Side-chain swaps in a minibinder against a GrpB family protein

A helical methionine lay amid the hydrophobic and basic side chains of the binding site on the target, a GrpB family protein from Actinomycetes. All structures and outcomes below were computed, and none was measured.

Target sequence: MLVLVVLAVPDSTDEAVYVPALEGDGFVFLLRESERFEHRLLGREPRRVHLHVFTVGCAEIAQMVGFRDRLRSHDDDRRWYEQTKRSLAAREWGAVQEYADAKTEVVTEIKRRAGLIV

Starting binder sequence: EIVDYYDLLTVLVELKDGKAKIDIFSFGMFPQPLSEEKEYEIESIEDLVYAIEEFLEEFLEENPDLVPEDDEDEF

Co-folded model of the target and the binder:
Amino acid sequence: MLVLVVLAVPDSTDEAVYVPALEGDGFVFLLRESERFEHRLLGREPRRVHLHVFTVGCAEIAQMVGFRDRLRSHDDDRRWYEQTKRSLAAREWGAVQEYADAKTEVVTEIKRRAGLIV
Amino acid sequence: EIVDYYDLLTVLVELKDGKAKIDIFSFGMFPQPLSEEKEYEIESIEDLVYAIEEFLEEFLEENPDLVPEDDEDEF
């Protein structure tokens, strides 16, 4: 099972605070996206953990939390998202990008309904 | 790619002043969102990793339906 961890730290650009310690616990630094919320990605095998690091209070975390809260409070959006994921999982995909694009439409609309984006 | 966290069991961790607020939730295949939240006192990143693993293990024990298959990528 793949586990996704989103870690909000005081300053994600201060890699010395967290990267060596995570590497000591078996994580491998995978990706740095300074242009996208100063995002860092680490992974650990064999437990298959993807750890995403952001600065606390960044907009990406706010959208993530707002999306969760929307699905908790609106059964119609939750069922729509669930039905979309089940439908996409039943299809054969030529590329992961086709799956991600189809899901992005539903995620974006739910975020708009929740007031997280315009 | 960050969009994967909307598909998976998600562990959201926020660090503030030596405390870790850990929020586990699933947008999953269930009719309702599953979520639990705990706060831990954390002195180091190693403490944080242990807290996440412990809370995740407890959460999965309470929600066995989230682990319906063996680790498919391990074998």
């Amino acid at each position: 099972m793949l586990v996704l961890v989103v870690l909000a730290v005081p300053d994600s650009t201060d890699e010395a605070v967290y990267v060596p310690a995570l590497e000591g616990d078996g994580f491998v630094f995978l990706l740095r996206e300074s242009e996208r919320f100063e995002h860092r990605l680490l992974g650990r095998e064999p437990r298959r953990v993807h750890l995403h690091v952001f600065t606390v209070g960044c907009a990406e975390i706010a959208q993530m939390v707002g999306f969760r809260d929307r699905l908790r409070s609106h059964d119609d959006d939750r069922r729509w998202y669930e039905q979309t994921k089940r439908s996409l999982a039943a299809r054969e995909w030529g590329a992961v990008q086709e799956y991600a694009d189809a899901k992005t439409e539903v995620v974006t609309e739910i975020k708009r309904r929740a007031g997280l984006i315009v | 790619e960050i969009v994967d966290y909307y598909d998976l069991l998600t562990v959201l961790v926020e660090l503030k002043d030596g405390k870790a607020k850990i929020d586990i939730f699933s947008f999953g295949m269930f009719p309702q969102p599953l979520s639990e939240e705990k706060e831990y006192e954390i002195e180091s990143i190693e403490d944080l990793v242990y807290a996440i693993e412990e809370f995740l293990e407890e959460f999965l024990e309470e929600n066995p339906d989230l682990v319906p298959e063996d680790d498919e990528d391990e074998f």

The 75-residue binder paired its first strand with the target strand from L4 to A8. Its loops reached the target helices bearing that methionine, M64, and Y81, while its own helix lay against target Y18, A21 and L22. Each variant was made from the running best, initially the starting design, and compared with it. Swaps always refer to binder residues.

The first variant combined D4->Y, D7->E and L56->F. Loop residue D4 had no stable partner, D7 formed a salt bridge with target K103, and helical L56 rested against target V3. The variant was predicted to bind far more loosely. It could not be placed reliably on the target, so no contacts explained the loss.

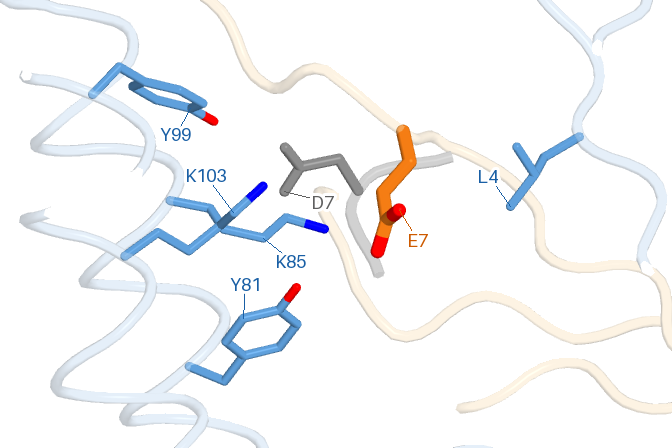
D7->E, overlaid on the earlier pose near target Y81, K85 and K103, with the old side chain gray, the new one orange and target residues blue. Throughout, dashed lines are the polar contacts of just the one model drawn; some don't hold up in repeat predictions, and the text doesn't count them.

D7->E was next combined with F25->Y and E53->Q. Besides the D7 bridge, this involved second-strand F25, against target R68, and helical E53, paired with target R44. The predicted result was a tie. In a shifted pose, both salt bridges disappeared, E7 met target L4, and Y25 stayed on R68. A new bridge from binder D23 to target R72 may have compensated.

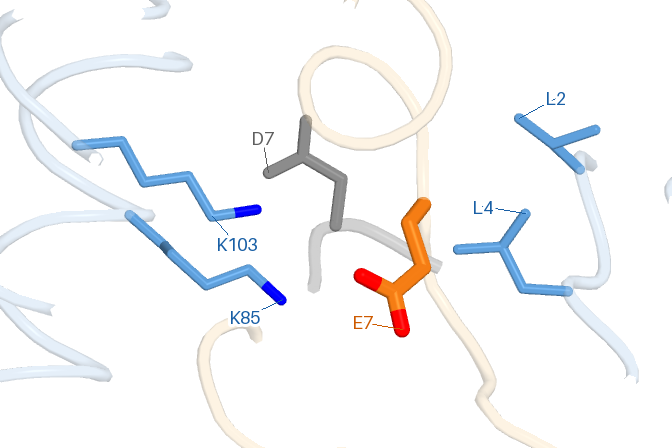
D7->E near target L2, L4, K85 and K103, with the old binder overlaid on the new pose.

L12->F changed a first-strand residue touching target V6, and E53->M removed the charge facing target R44. With these swaps, predicted affinity fell. F12 additionally reached target M64 and V65, but M53 only grazed R44, and the pose shifted. The larger ring may have displaced the binder, which lost contacts with target L7 and F67.

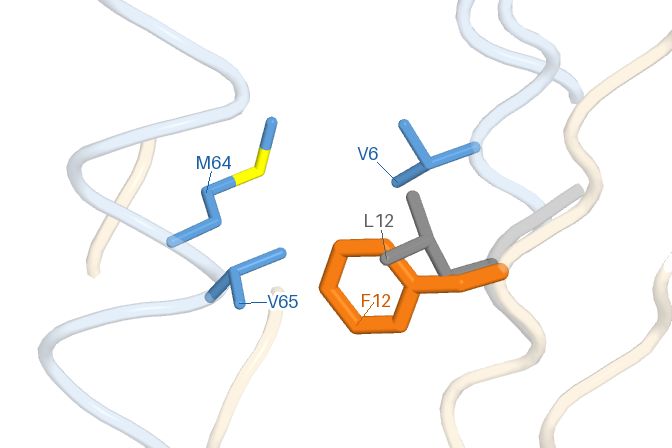
L12->F beside target V6, M64 and V65.

I2->L and V3->E altered two N-terminal loop residues without stable target contacts. This variant was predicted to be far tighter and became the running best. Binder L2 settled among target L4, V6, H52, F54, E60, I61 and M64, with a backbone hydrogen bond to E60. E3 touched target V107 and formed a salt bridge with K111. A buried leucine beside a paired charge plausibly anchored the terminus, though neither swap was tested alone.

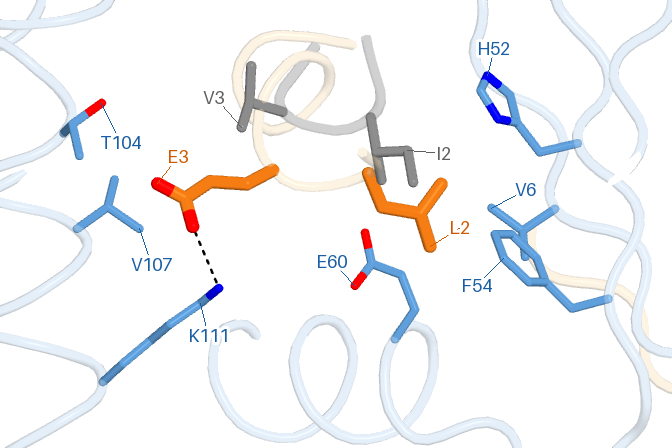
I2->L and V3->E among target V6, H52, F54, E60, V107 and K111.

V11->A shortened a strand residue that touched target V5 and made backbone bonds to L4 and V6, while L48->I changed a helical contact with target L7. The computed advantage went to the running best by a wide margin. The backbone bonds and L7 contact survived, but A11 no longer reached V5, and binder L2 lost part of its pocket. Strand pairing probably needed side-chain packing as well.

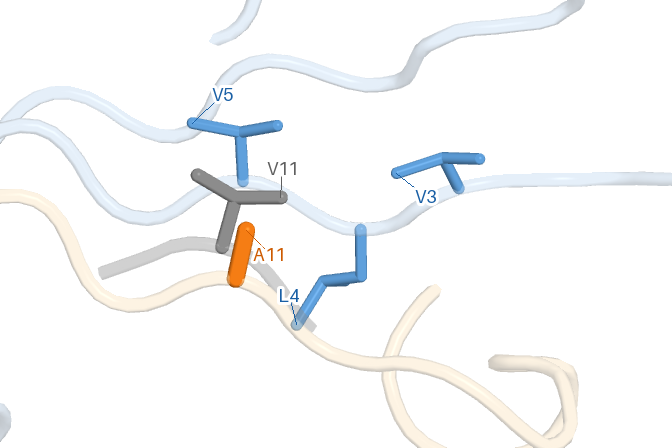
V11->A beside target V3, L4 and V5.

The next variant carried D7->T, V13->I and M29->P. D7 now engaged target Y81, K85 and K103, V13 paired with the target strand and touched L7, and loop residue M29 lay against target K85. Predicted affinity dropped sharply. I13 added target V5 and P29 met target R86, but the pose shifted and binder L2 lost target V6 and E60. Neutral T7 could not form a salt bridge, which may have contributed.

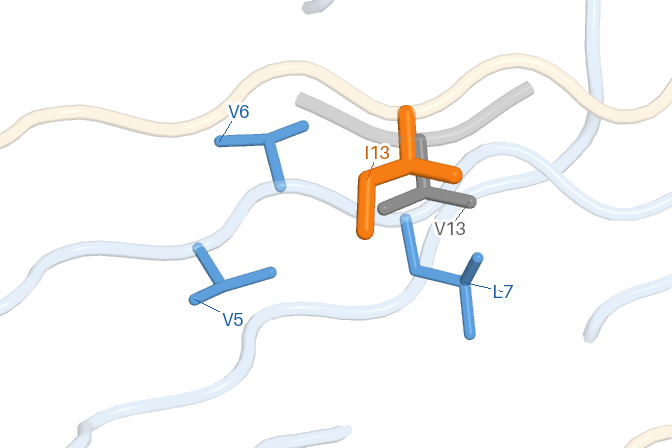
V13->I beside target V5, V6 and L7.

D7->E, L9->K and P31->G altered the same aspartate and two loop residues with backbone bonds, L9 to target L4 and P31 to target R78. The variant was probably far looser than the running best. G31 kept its bond, but E7 and K9 merely brushed L4 in a shifted pose. Since D7->E had appeared in an earlier tie, lost strand pairing at position 9 or disturbance of the new terminal anchor may have mattered more.

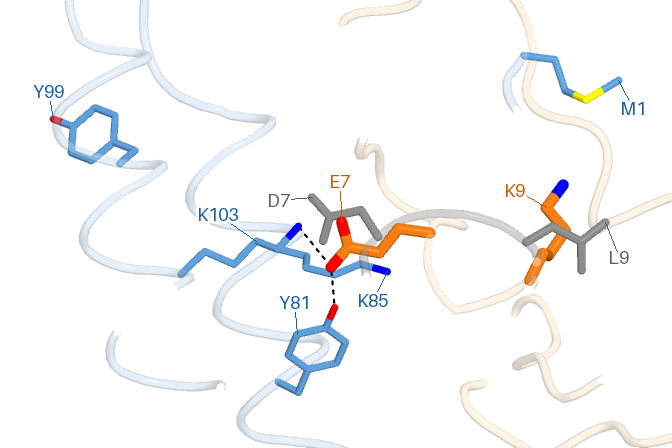
D7->E and L9->K near target M1, Y81, K85 and K103.

V13->I, at the target L7 contact, was then paired with F27->M, in a loop where phenylalanine touched target M64, F67, R68 and L71. Binding was predicted to be much weaker. M27 kept all but M64, and I13 again added target V5, while binder L2 lost target L4, V6 and its bond to E60. Extra bulk at position 13, shared with an earlier loss, was a possible cause.

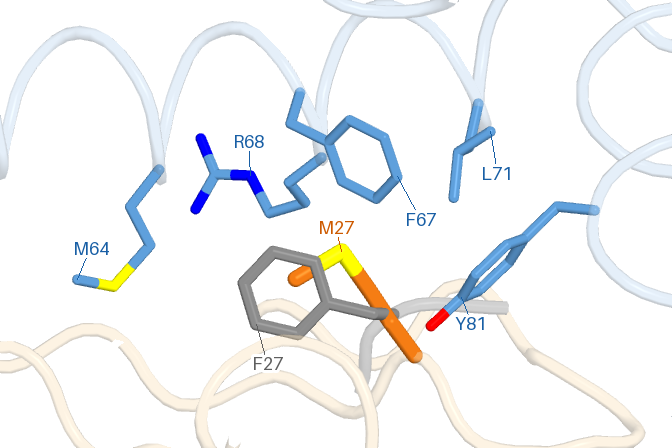
F27->M among target M64, F67, R68 and L71.

T10->L replaced a strand residue touching target L4 and M64, and F27->E replaced the ring against target F67 and its neighbors. The prediction strongly favored the running best. L10 kept only L4, and E27 only grazed target Y81. A carboxylate was probably ill suited to this largely nonpolar patch.

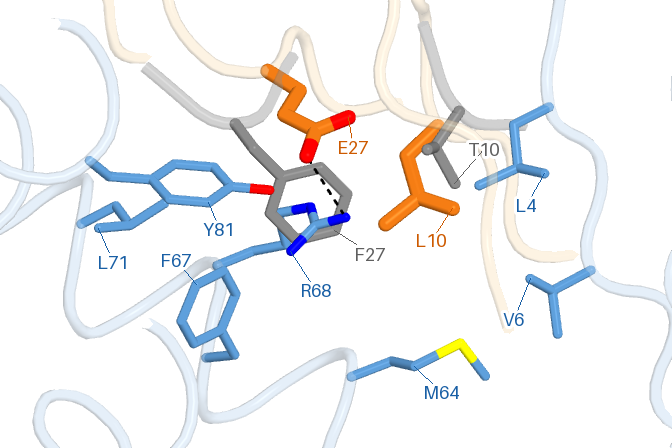
F27->E and T10->L near target L4, M64, F67, R68 and L71.

V13->L changed the strand residue over target L7, and I45->S changed the helical residue against target Y18, A21 and L22. With both in place, predicted affinity fell steeply. No reliable pose emerged to explain this, although serine would offer that hydrophobic patch little surface.

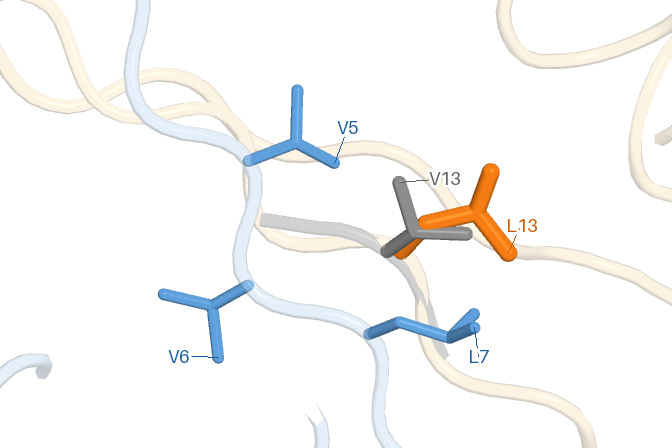
V13->L beside target V5, V6 and L7.

F27->M returned with P33->I and L66->V, all in loops. F27 lay against target M64, F67, R68 and L71, P33 touched target R72 and R78, and L66 brushed target M1. The variant was probably tighter and became the running best. M27 gave up M64 but gained a backbone bond to target K85, I33 added L71 and a backbone bond to R72, and V66 had no stable partner. Replacing proline may have freed the loop to fit the helices. The result also cast suspicion on V13->I in the earlier F27->M variant.

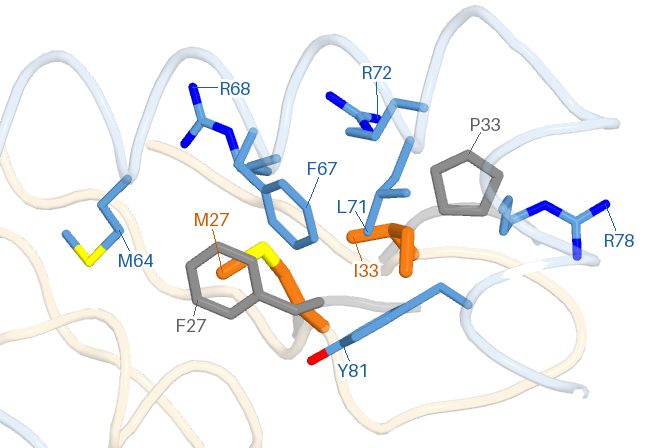
F27->M and P33->I near target F67, R68, L71, R72 and R78.

The following variant combined T10->A, L12->F and F75->W. T10 touched target L4 and M64, L12 touched target V6, I61 and M64, and terminal F75 had no stable contact. It was predicted to bind far more loosely. A10 scarcely reached L4, F12 traded I61 for V65, and W75 met target V49. As before with F12, the pose shifted, suggesting that the ring fitted poorly.

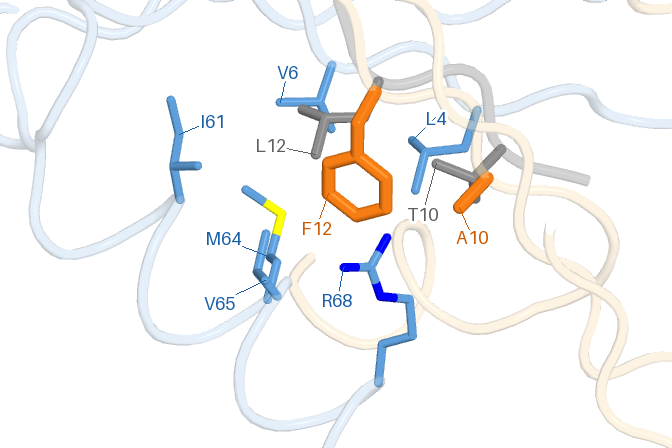
L12->F and T10->A near target L4, V6, I61, M64 and V65.

E3->N, L9->D and V11->I changed the partner of target V107 and K111, the residue backbone-bonded to target L4, and the strand residue over target V5. The computed advantage lay heavily with the running best. N3 bonded to target T104 instead, and I11 kept valine's contacts. D9 left the strand for target Y81, K85 and K103 as the pose shifted. Its new salt bridges apparently did not offset the lost anchoring.

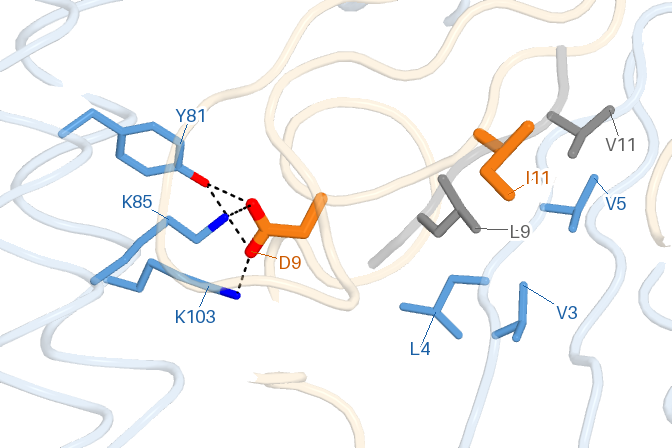
V11->I and L9->D near target L4, V5, Y81, K85 and K103.

E1->G removed the terminal side chain paired with target R36, and F30->E replaced a loop ring against target E82 and K85. Predicted affinity held, and the running best was retained. Both new residues made only glancing contacts, suggesting that the original interactions were peripheral.

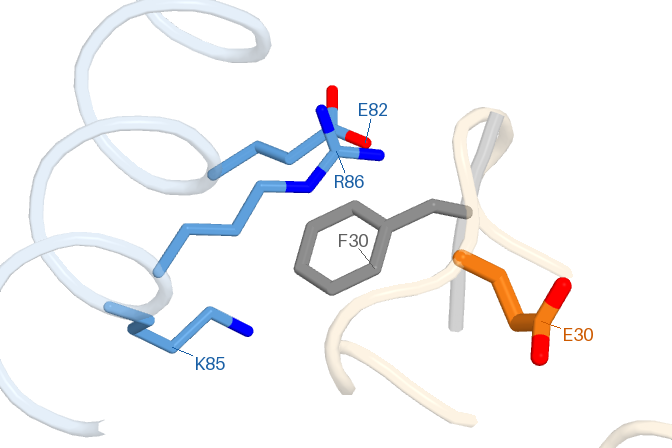
F30->E beside target E82, K85 and R86.

E1->G, again at the target R36 bridge, was combined with Y6->L. Loop residue Y6 touched target M64, F67, V107 and K111 and hydrogen-bonded to K111 and the M64 backbone. The variant was probably looser. L6 kept only the packing against M64 and F67. Because E1->G had just appeared in a tie, losing tyrosine's reach and hydroxyl was the likelier cause.

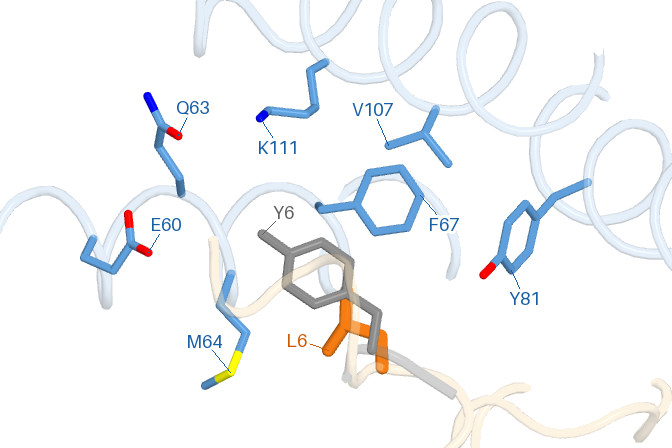
Y6->L among target M64, F67, V107 and K111.

D7->Q, I52->L and E53->D came next. D7 bonded to target Y81 and bridged K85 and K103, helical I52 grazed target V5, and E53 paired with target R44. Binding was predicted to be far weaker. L52 met V5 more fully and D53 kept the bridge, but Q7 left its polar partners in a shifted pose. Losing the charge between the lysines was a plausible reason.

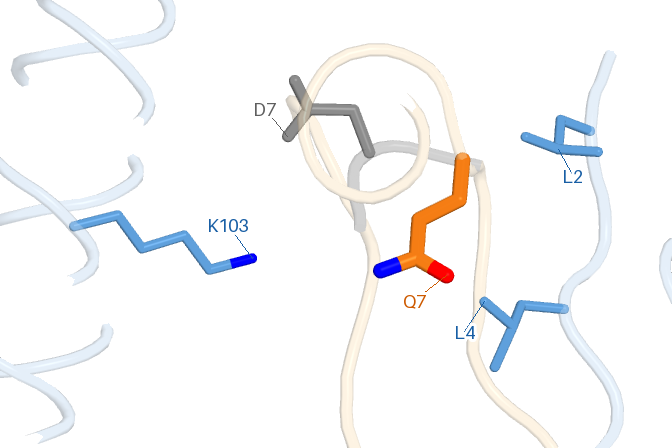
D7->Q near target L2, L4 and K103, with the old binder overlaid on the new pose.

F25->Y added a hydroxyl to the ring against target M64 and R68, while V49->A shortened a helical residue touching target D25. The prediction favored the running best by a large margin. Y25 kept only R68, and A49 hardly reached D25. F25->Y had featured in an earlier tie, so reduced helix packing was a tentative explanation.

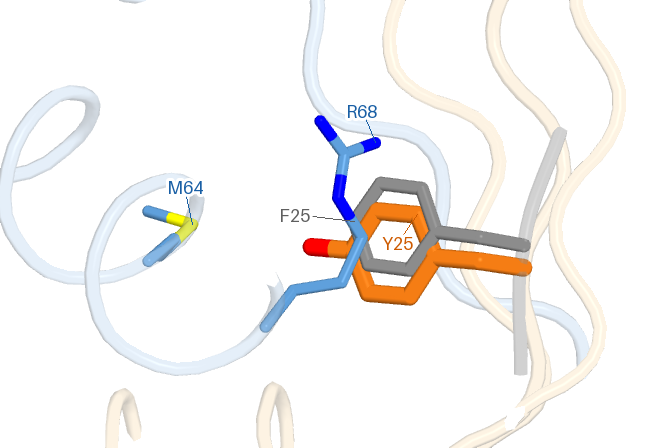
F25->Y beside target M64 and R68.

E1->G was also tried with P68->Y and E72->P in the C-terminal loop. E1 paired with target R36, P68 touched target M1, and E72 had no stable partner. Predicted affinity was essentially unchanged, and the running best stayed. G1 lost the bridge, Y68 remained on M1, and P72 met target V96. Both ends of the chain appeared tolerant of these swaps.

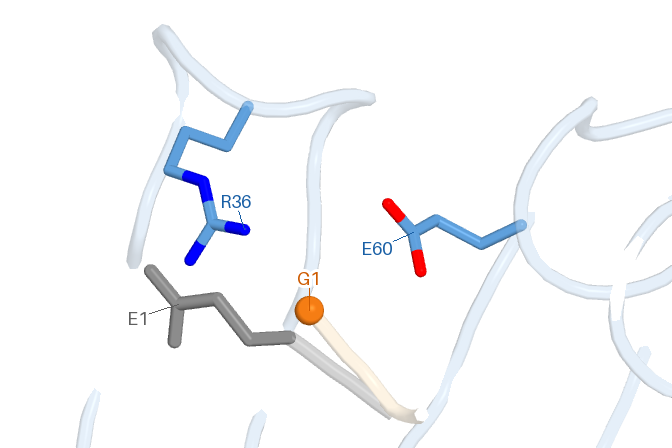
E1->G near target R36 and E60.

F25->Q, F30->Y and V49->D changed residues lying against target M64 and R68, E82 and K85, and D25, respectively. The variant was probably far looser. Q25 hydrogen-bonded to R68 but lost M64, and Y30 only brushed K85. D49 bridged to target R44 but sat close to D25, where like charges may have repelled.

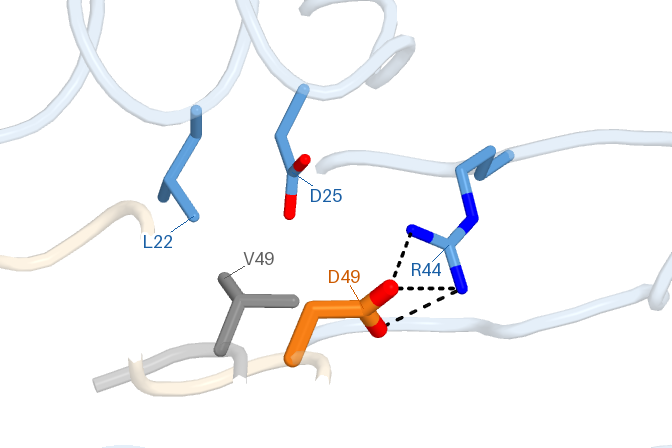
V49->D near target L22, D25 and R44.

The best design overall carried I2->L, V3->E, F27->M, P33->I and L66->V. Its modelled interface was confident, and it was predicted to bind far more tightly than the starting design.

Final binder sequence: ELEDYYDLLTVLVELKDGKAKIDIFSMGMFPQILSEEKEYEIESIEDLVYAIEEFLEEFLEENPDVVPEDDEDEF

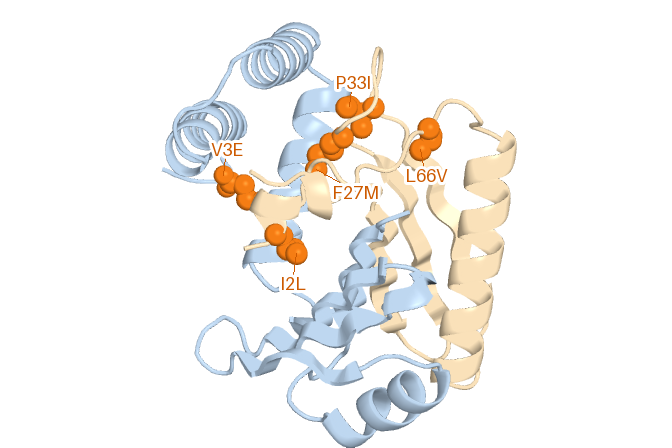
The final complex, with the target pale blue, the binder pale orange and side chains that differ from the start as orange spheres.

Although swaps were always tested in groups, the predictions favored a consistent interface. Binder L2 filled the pocket around target V6, H52, F54 and I61, and many losing variants loosened that contact. Beside it, the models favored an acid at position 3 for target K111, a tyrosine at 6 spanning target M64 and K111, and an aspartate at 7 for target K85 and K103.

Along the target strand, they favored unbroken backbone pairing with binder L9, T10, V11, L12 and V13. Against the target helices, they favored nonpolar side chains at binder positions 25, 27, 33, 45 and 49, with methionine at 27 and isoleucine at 33. Positions 1, 30, 68 and 72 appeared more forgiving. The predictions argued against charges at 9, 27 or 49, a ring at 12, a larger side chain at 13, and small replacements at 10, 11, 45 or 49.